# Engineering an antibody Fv against an archaeal eL8/eL30-family protein

The target is a ribosomal protein eL8/eL30/eS12/Gadd45 domain-containing protein from Candidatus Woesearchaeota.

Target sequence: MKKAGAKGIKAEKIKEYLDQRRLVIGTDRTISSLKRGRLEAVFITTNTPERVIKDIRHYAGISNAKVVPLKIPNEEFGIVCKKQYPISVAGVVKA

Starting Fv: VH: QVQLQQSGAELVKPGASVKLSCKASGYTFTSYFLNWVRQRPEQGLEWIGWIYPKIGLTQYNEKFKGKATLTTDTSSSTAYMQLSRLTSEDSAVYFCARVDSTGVLLYWGQGTLVTVSA VL: DIVMTQSPATLSVTPGDRVSLSCRASQSIDDDLHWYQQKSHESPRLLIKYATELLSGIPSRFSGSGSGSDFTLSINSVEPEDVGVYYCQNDDSGELTFGAGTKLELK

Folding the sequences together gives this model.
Amino acid sequence: MKKAGAKGIKAEKIKEYLDQRRLVIGTDRTISSLKRGRLEAVFITTNTPERVIKDIRHYAGISNAKVVPLKIPNEEFGIVCKKQYPISVAGVVKA
Amino acid sequence: QVQLQQSGAELVKPGASVKLSCKASGYTFTSYFLNWVRQRPEQGLEWIGWIYPKIGLTQYNEKFKGKATLTTDTSSSTAYMQLSRLTSEDSAVYFCARVDSTGVLLYWGQGTLVTVSA
Amino acid sequence: DIVMTQSPATLSVTPGDRVSLSCRASQSIDDDLHWYQQKSHESPRLLIKYATELLSGIPSRFSGSGSGSDFTLSINSVEPEDVGVYYCQNDDSGELTFGAGTKLELK
Repeated sequence: MKKAGAKGIKAEKIKEYLDQRRLVIGTDRTISSLKRGRLEAVFITTNTPERVIKDIRHYAGISNAKVVPLKIPNEEFGIVCKKQYPISVAGVVKA
Repeated sequence: QVQLQQSGAELVKPGASVKLSCKASGYTFTSYFLNWVRQRPEQGLEWIGWIYPKIGLTQYNEKFKGKATLTTDTSSSTAYMQLSRLTSEDSAVYFCARVDSTGVLLYWGQGTLVTVSA
Repeated sequence: DIVMTQSPATLSVTPGDRVSLSCRASQSIDDDLHWYQQKSHESPRLLIKYATELLSGIPSRFSGSGSGSDFTLSINSVEPEDVGVYYCQNDDSGELTFGAGTKLELK
């Protein structure tokens, strides 16, 4: 399971992060948390804007956070995250 | 211009059911979540639930499970809330409200007064 | 479950007063806090989203502050038209919670 996640992540794992209150939602919040070294991973969706992906990869590289491309668009990711809006970027706070 | 036009006031007897409507215009009905909020006389706002019309997905406040049922008719851009087994505690104004692009309730209907009287 | 506690319940003011309305969450909610105004016989009106973001068309005398669990709505010079009830609201994993409201009235 740990090696099978290179192409995506299961919705059940996202729900675990939500229940643990470890999920930072939104592009600005996620980038801010990345800059502060608070994140272990960042999710991007199939339709995350290219400029945002570039910024995410830059800051994740500096802080050694893992970038995880999801196989779903931001509309579906918003629903998985139990939000009433599309979510292009979310991060996982270090345990 | 986003508008939410709600159905008219209802006077019903205890034990009955009522179906309230919220007709949307000025936007793509299937693209936004719609919420329902109750306000009893001289009291605050209580969230009832939301529906996402594109796929019919709902989430309810636990207090209203079994009381409220949310549906939509996408062909008429109309959301519905059925309230069942009405009691005097259900007498209230009921609002529908649409979120903005950041998930915050921006557009509100005018409210529908429901009065439950013996 | 998150509880939103607003204080005071009623605030009597004179036009021109600077006022502050408090909203406290039972646990940290970061900035997921929104403020609404409801005038008599009207629908609620969104004033501020995400603790500090003033909506377009809302007078600049309104401002919001706070993060975590303690939030404040400020009106730096109250106008007679500001009479109404003010609600704070949080969204916790799709569950929306409103505070009980603060009634702003003229003396």

The site combines helical residues (Glu75, Glu76, Ile79) with loop residues (Arg21, Lys82, Lys83, Gln84, Tyr85). Binder residues are labelled heavy or light and numbered sequentially along each chain; unlabelled residues are the target's. All structures here are modelled, so every binding effect is a prediction, not a measurement.

Initially, heavy Phe33, Trp50 and Val99 surround Gln84, which hydrogen-bonds with heavy Asn35. Heavy Tyr52 and Lys54 engage Glu75, light Gln27 and Asp92 hold Arg21, and light Ser93 and Gly94 meet Lys82.

## Trial 1: heavy I55V+T102N+G103E

In the model, this variant seems to bind far less strongly than the starting design. Heavy Ile55 originally grazes Ile79, heavy Thr102 grazes Tyr85, and heavy Gly103 lies by Gln84 and Tyr85. The variant has no reliable bound structure. Glutamate may not fit where glycine sits, but that substitution is not isolated.

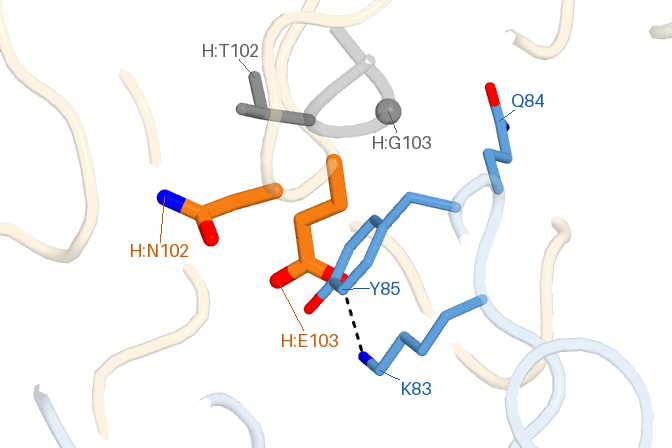
Heavy G103E and T102N near Lys83, Gln84 and Tyr85, with old side chains gray, new ones orange and target residues blue. Each close-up shows one of several predicted models, with close polar atoms joined by dashes; the text goes by what most predictions agree on, which may be fewer bonds.

## Trial 2: heavy F33M+Y52W, light S93L+L96Y

Grafting these substitutions onto the starting design greatly loosens its predicted grip. They alter both neighbours of Gln84 at heavy Phe33 and light Leu96, remove the heavy Tyr52 hydroxyl beside Glu75, and enlarge light Ser93 against Lys82. No dependable pose emerges to show which change matters.

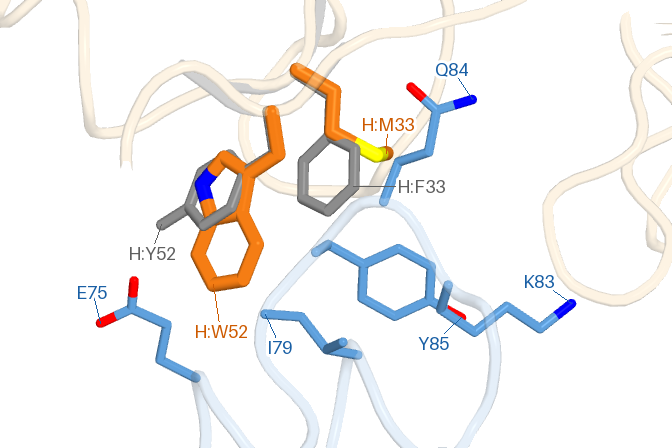
Heavy F33M and Y52W, overlaid on the earlier pose, near Glu75, Ile79 and Gln84.

## Trial 3: light D91S

For light D91S, computed binding shows a gain over the starting design. The aspartate skims Lys83, whereas serine skims Lys82. Light Asp30 gains a salt bridge to Arg21, although heavy Tyr52 loses its packing with Ile79, and Lys82 loses both light Ser93 packing and its backbone bond to light Gly94. The smaller, neutral residue may let the light chain settle differently. This variant becomes the current lead.

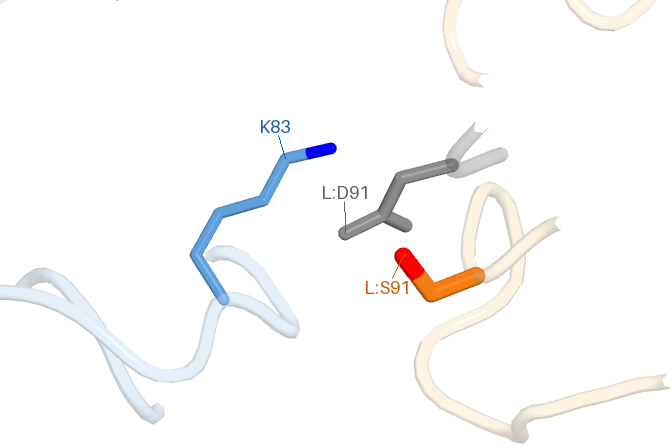
Light D91S beside Lys83.

## Trial 4: heavy Y52F+L106A, light S93T+E95V

This variant's modelled grip is tighter than before. Heavy Tyr52, by now only brushing Glu75 and Ile79, gives way to a phenylalanine that rests against Glu75. Light Thr93 grazes Lys82 as serine does, and heavy 106 and light 95 make no lasting contact before or after. Losing the hydroxyl may seat the ring better, but credit belongs to the group, and all four substitutions carry forward.

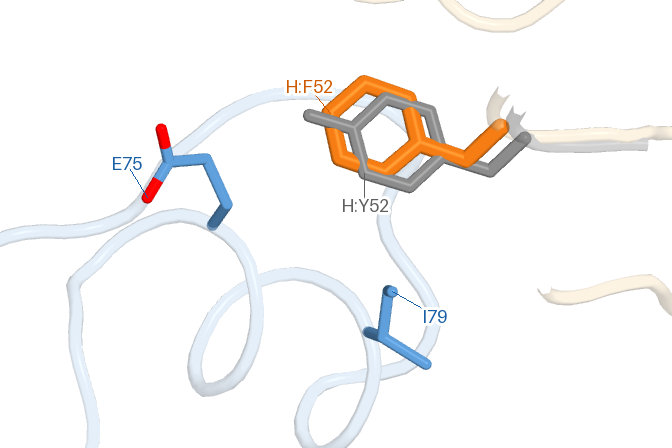
Heavy Y52F beside Glu75 and Ile79.

## Trial 5: heavy N35Q, light Y50K+S91L

The expectation is that this combination weakens binding greatly. Heavy Gln35 keeps the hydrogen bond to Gln84, light Lys50 loses a faint Tyr85 contact, and light Leu91 now presses on Gln84. Despite added packing elsewhere, heavy Val99 leaves Gln84, heavy Trp50 leaves Ile79, and light Ser28 loses its backbone bond to Arg21. Extra bulk around Gln84 may displace its established partners.

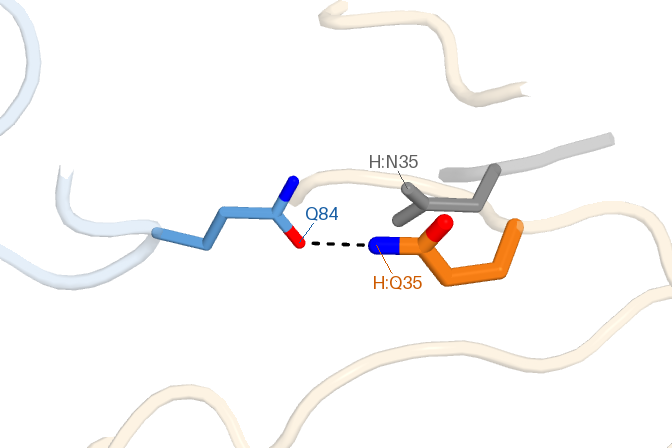
Heavy N35Q beside Gln84.

## Trial 6: heavy F33S, light S28G+I29L

This variant seems, by prediction, to bind far less strongly than the current lead. In the lead, heavy Phe33 covers Ile79 and Gln84, while light Ser28 and Ile29 adjoin Arg21. The variant cannot be placed reliably. Serine probably cannot replace the ring's surface, and glycine may make the light loop too flexible.

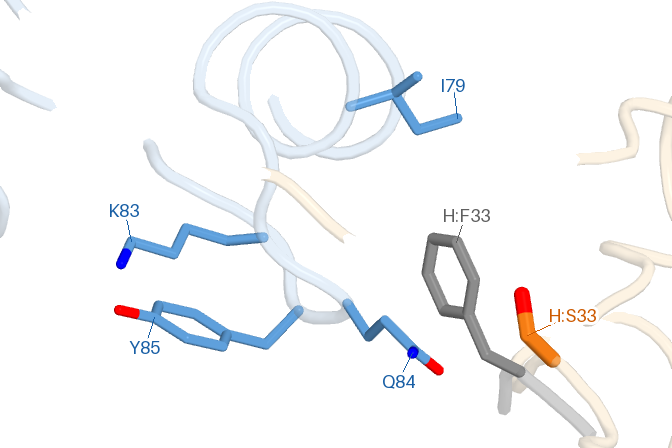
Heavy F33S, overlaid on the earlier pose, near Ile79 and Gln84.

## Trial 7: heavy S101L+G103P, light I29G+D30Q

Adding these substitutions to the current lead sharply loosens its predicted grip. Heavy Ser101 and Gly103 lie lightly against Tyr85, light Ile29 grazes Arg21, and light Asp30 forms a salt bridge with it. No trustworthy pose remains. Proline may distort the heavy loop, consistent with the earlier loss in a variant replacing heavy Gly103.

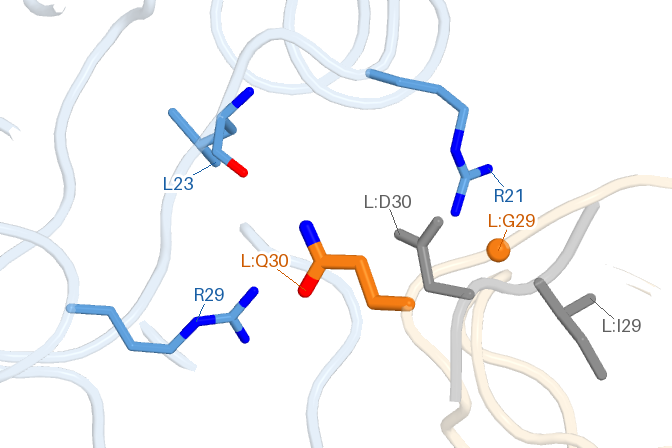
Light D30Q and I29G, overlaid on the earlier pose, near target Arg21, Leu23 and Arg29.

## Trial 8: heavy F33Y+V99G, light S91N

Computed binding for this variant shows a large loss relative to the current lead. Heavy Phe33 and Val99 both flank Gln84; one gains a hydroxyl and the other loses its side chain. Light Ser91, near Lys82, also grows. A disrupted Gln84 pocket is plausible, though the new pose is too uncertain to confirm it.

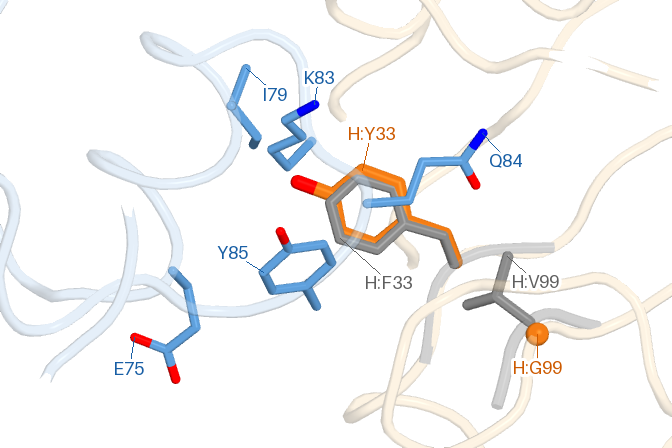
Heavy F33Y and V99G, overlaid on the earlier pose, near Ile79, Gln84 and Tyr85.

## Trial 9: heavy F33L

The heavy F33L variant's predicted grip is looser than before. Leucine still meets Gln84 but no longer covers Ile79. Heavy Phe52 and Ile55 gain helix contacts, while light Asp92 loses its salt bridge to Arg21. Hydrophobicity alone appears insufficient: the broad ring spans two target residues where leucine serves one.

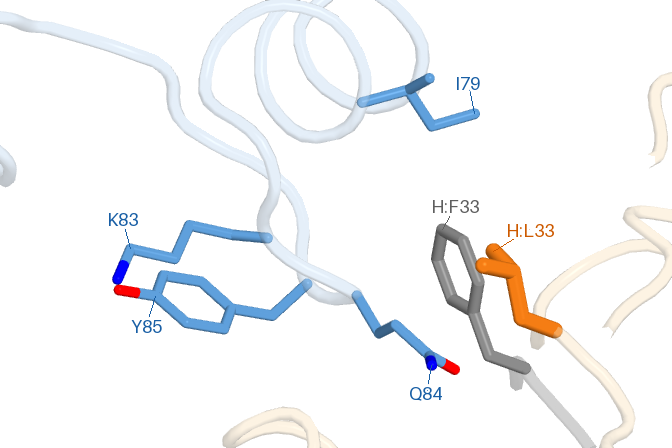
Heavy F33L beside Ile79 and Gln84.

## Trial 10: heavy I55S, light Y50E+G94S

The prediction is that these substitutions weaken binding greatly. Heavy Ser55 and light Glu50 give up slight contacts with Ile79 and Tyr85, respectively. Light Ser94 packs more closely on Lys82, but light Ser28 loses its bond to Arg21. Stripping hydrophobic surface from the rim may cost more than the new contact returns.

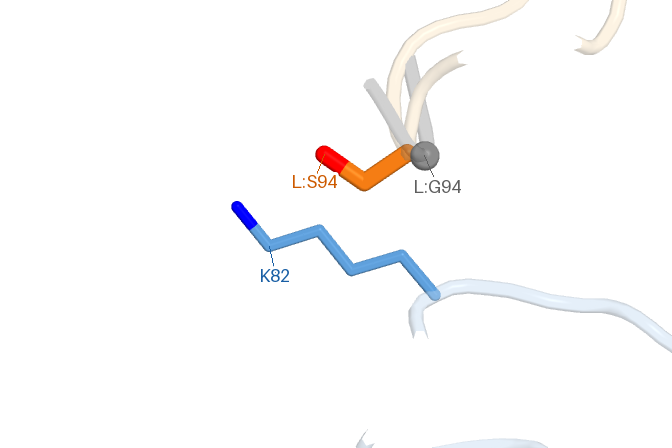
Light G94S beside Lys82.

## Trial 11: light D30S

In the model, light D30S seems to bind about as strongly as the current lead. The salt bridge to Arg21 disappears, and serine finds no steady partner. That bridge appears dispensable, perhaps because light Ser28 and Asp92 still hold the arginine. The lead keeps light Asp30.

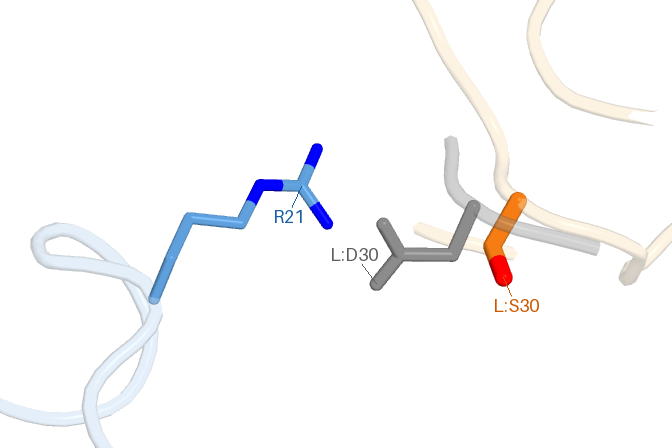
Light D30S beside Arg21.

## Trial 12: heavy V99L

Grafting heavy V99L onto the current lead greatly loosens its computed grip. Valine sits against Gln84, whereas the leucine variant has no credible pose. Since this substitution stands alone, it suggests a snug pocket that tolerates neither the added length nor the altered shape of leucine.

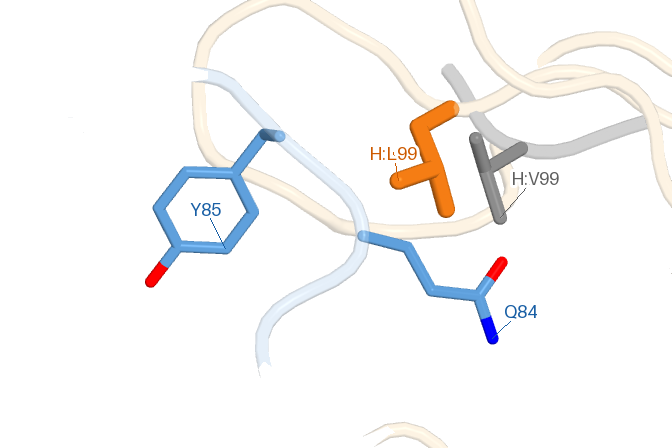
Heavy V99L near Gln84 and Tyr85.

## Trial 13: light L96N

For light L96N, predicted binding shows a large loss against the current lead. Both side chains only graze Gln84, although heavy Trp50 loses its packing with Ile79. These contacts hardly explain so large an effect; leucine may support the pocket where the two chains meet.

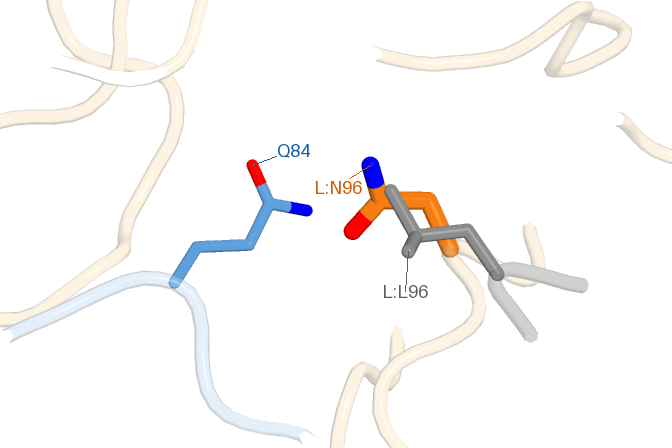
Light L96N beside Gln84.

## Trial 14: heavy F52H

The heavy F52H variant's modelled grip is no tighter or looser than before. Histidine gives up the Glu75 packing and heavy Leu57 leaves Ile79, but heavy Ile55 settles against Glu75 and Glu76. The changes may offset each other. The lead keeps heavy Phe52.

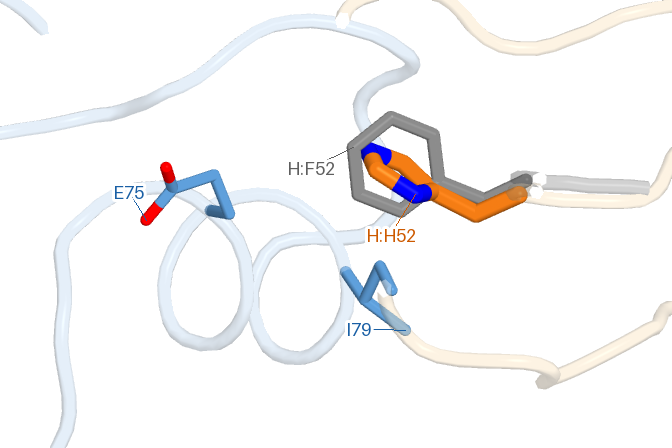
Heavy F52H near Glu75 and Ile79.

## Trial 15: heavy I55L+L57K, light D92Y

These substitutions are expected to strengthen binding. Heavy Leu55 packs against Glu76, where isoleucine only brushes Ile79. Heavy Lys57 preserves leucine's Ile79 contact and adds a salt bridge to Glu76, as suits a hydrocarbon stem with a charged tip. Light Tyr92 exchanges the Arg21 salt bridge for a hydrogen bond plus packing. Their separate contributions are unknown, and all three enter the current lead.

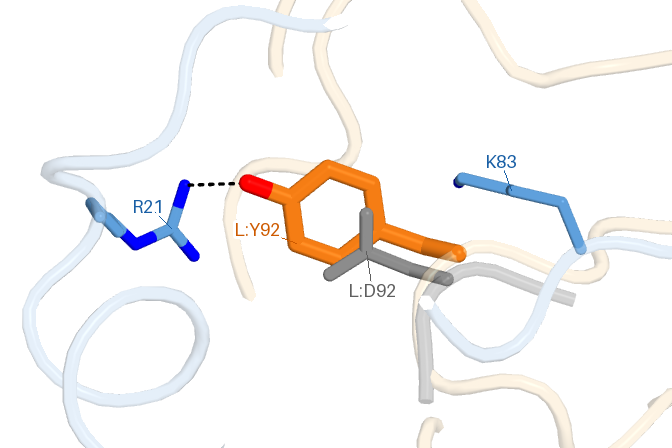
Light D92Y beside Arg21 and Lys83.

## Trial 16: heavy F33P+V99A+T102Y, light G94P

This variant seems, as modelled, to bind far less strongly than the current lead. It shrinks heavy Phe33 and Val99 around Gln84, and changes heavy Thr102 and light Gly94, which skim Tyr85 and Lys82, respectively. No reliable complex results. Lost packing and proline's backbone constraints are both possible causes.

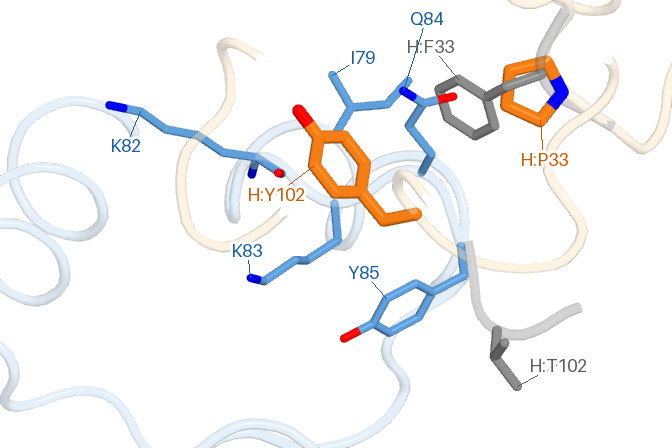
Heavy T102Y and F33P, overlaid on the earlier pose, near Ile79, Gln84 and Tyr85.

## Trial 17: light T93N

Placing light T93N on the current lead leaves its predicted grip essentially unchanged. Threonine and asparagine both make only glancing contact with Lys82, suggesting that this edge position accepts either small polar residue. The lead keeps threonine.

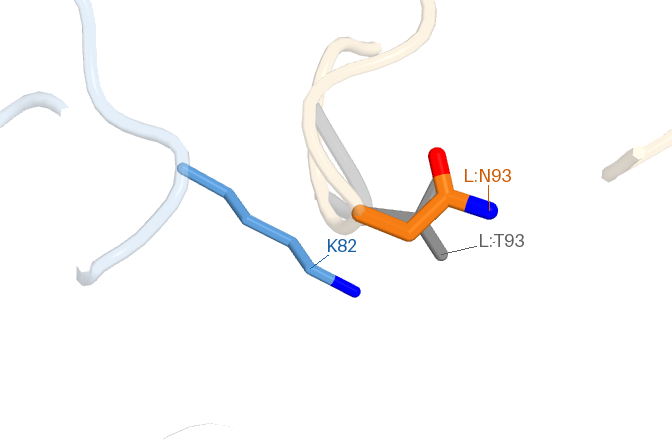
Light T93N beside Lys82.

## Trial 18: heavy K54R+L55F, light Y92W+L96E

Computed binding for this variant shows a loss relative to the current lead. Heavy Arg54 preserves the Glu75 contacts, heavy Phe55 reaches Glu75 as well as Glu76, and light Glu96 gains a hydrogen bond to Gln84. However, light Trp92 packs against Arg21 without tyrosine's hydrogen bond, and heavy Lys57 loses its salt bridge. Those losses, or a charge replacing light Leu96, may outweigh the gains.

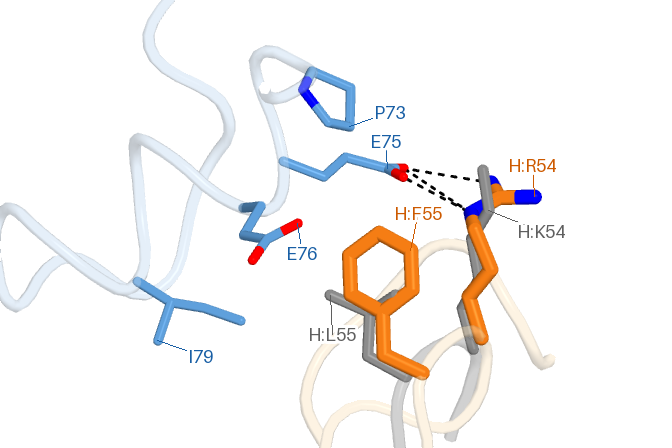
Heavy L55F and K54R near Glu75, Glu76 and Ile79.

## The resulting design

The best design is that of trial 15, carrying heavy Y52F+I55L+L57K+L106A and light D91S+D92Y+S93T+E95V. It is predicted to bind far better than the start, with a confidently modelled interface.

Final Fv: VH: QVQLQQSGAELVKPGASVKLSCKASGYTFTSYFLNWVRQRPEQGLEWIGWIFPKLGKTQYNEKFKGKATLTTDTSSSTAYMQLSRLTSEDSAVYFCARVDSTGVLAYWGQGTLVTVSA VL: DIVMTQSPATLSVTPGDRVSLSCRASQSIDDDLHWYQQKSHESPRLLIKYATELLSGIPSRFSGSGSGSDFTLSINSVEPEDVGVYYCQNSYTGVLTFGAGTKLELK

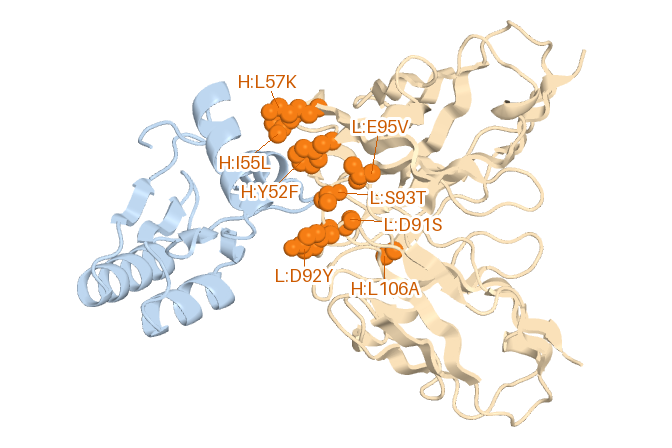
The final complex, with the target pale blue, the binder pale orange and side chains that differ from the start as orange spheres.

## What this target wants from a binder

The predictions favor a close-fitting pocket for Gln84: heavy Phe33 and Trp50 as aromatic walls that also cover Ile79, heavy Asn35 as a hydrogen-bond partner, and compact heavy Val99, with hydrophobic light Leu96 nearby.

Along the helix, they favor packing combined with positive charge, with heavy Phe52 and Lys54 at Glu75 and heavy Leu55 and Lys57 at Glu76. At Arg21, the favored design uses light Tyr92 and a backbone bond from light Ser28. Serine is preferred to aspartate at light 91, while light 30, light 93 and heavy 52 each tolerate a modest substitution.

The clearest changes to avoid are leucine at heavy 33 or 99 and asparagine at light 96, each predicted to weaken binding alone. Replacing heavy Gly103 or introducing loop prolines also looks unfavorable, though that evidence comes only from combined substitutions.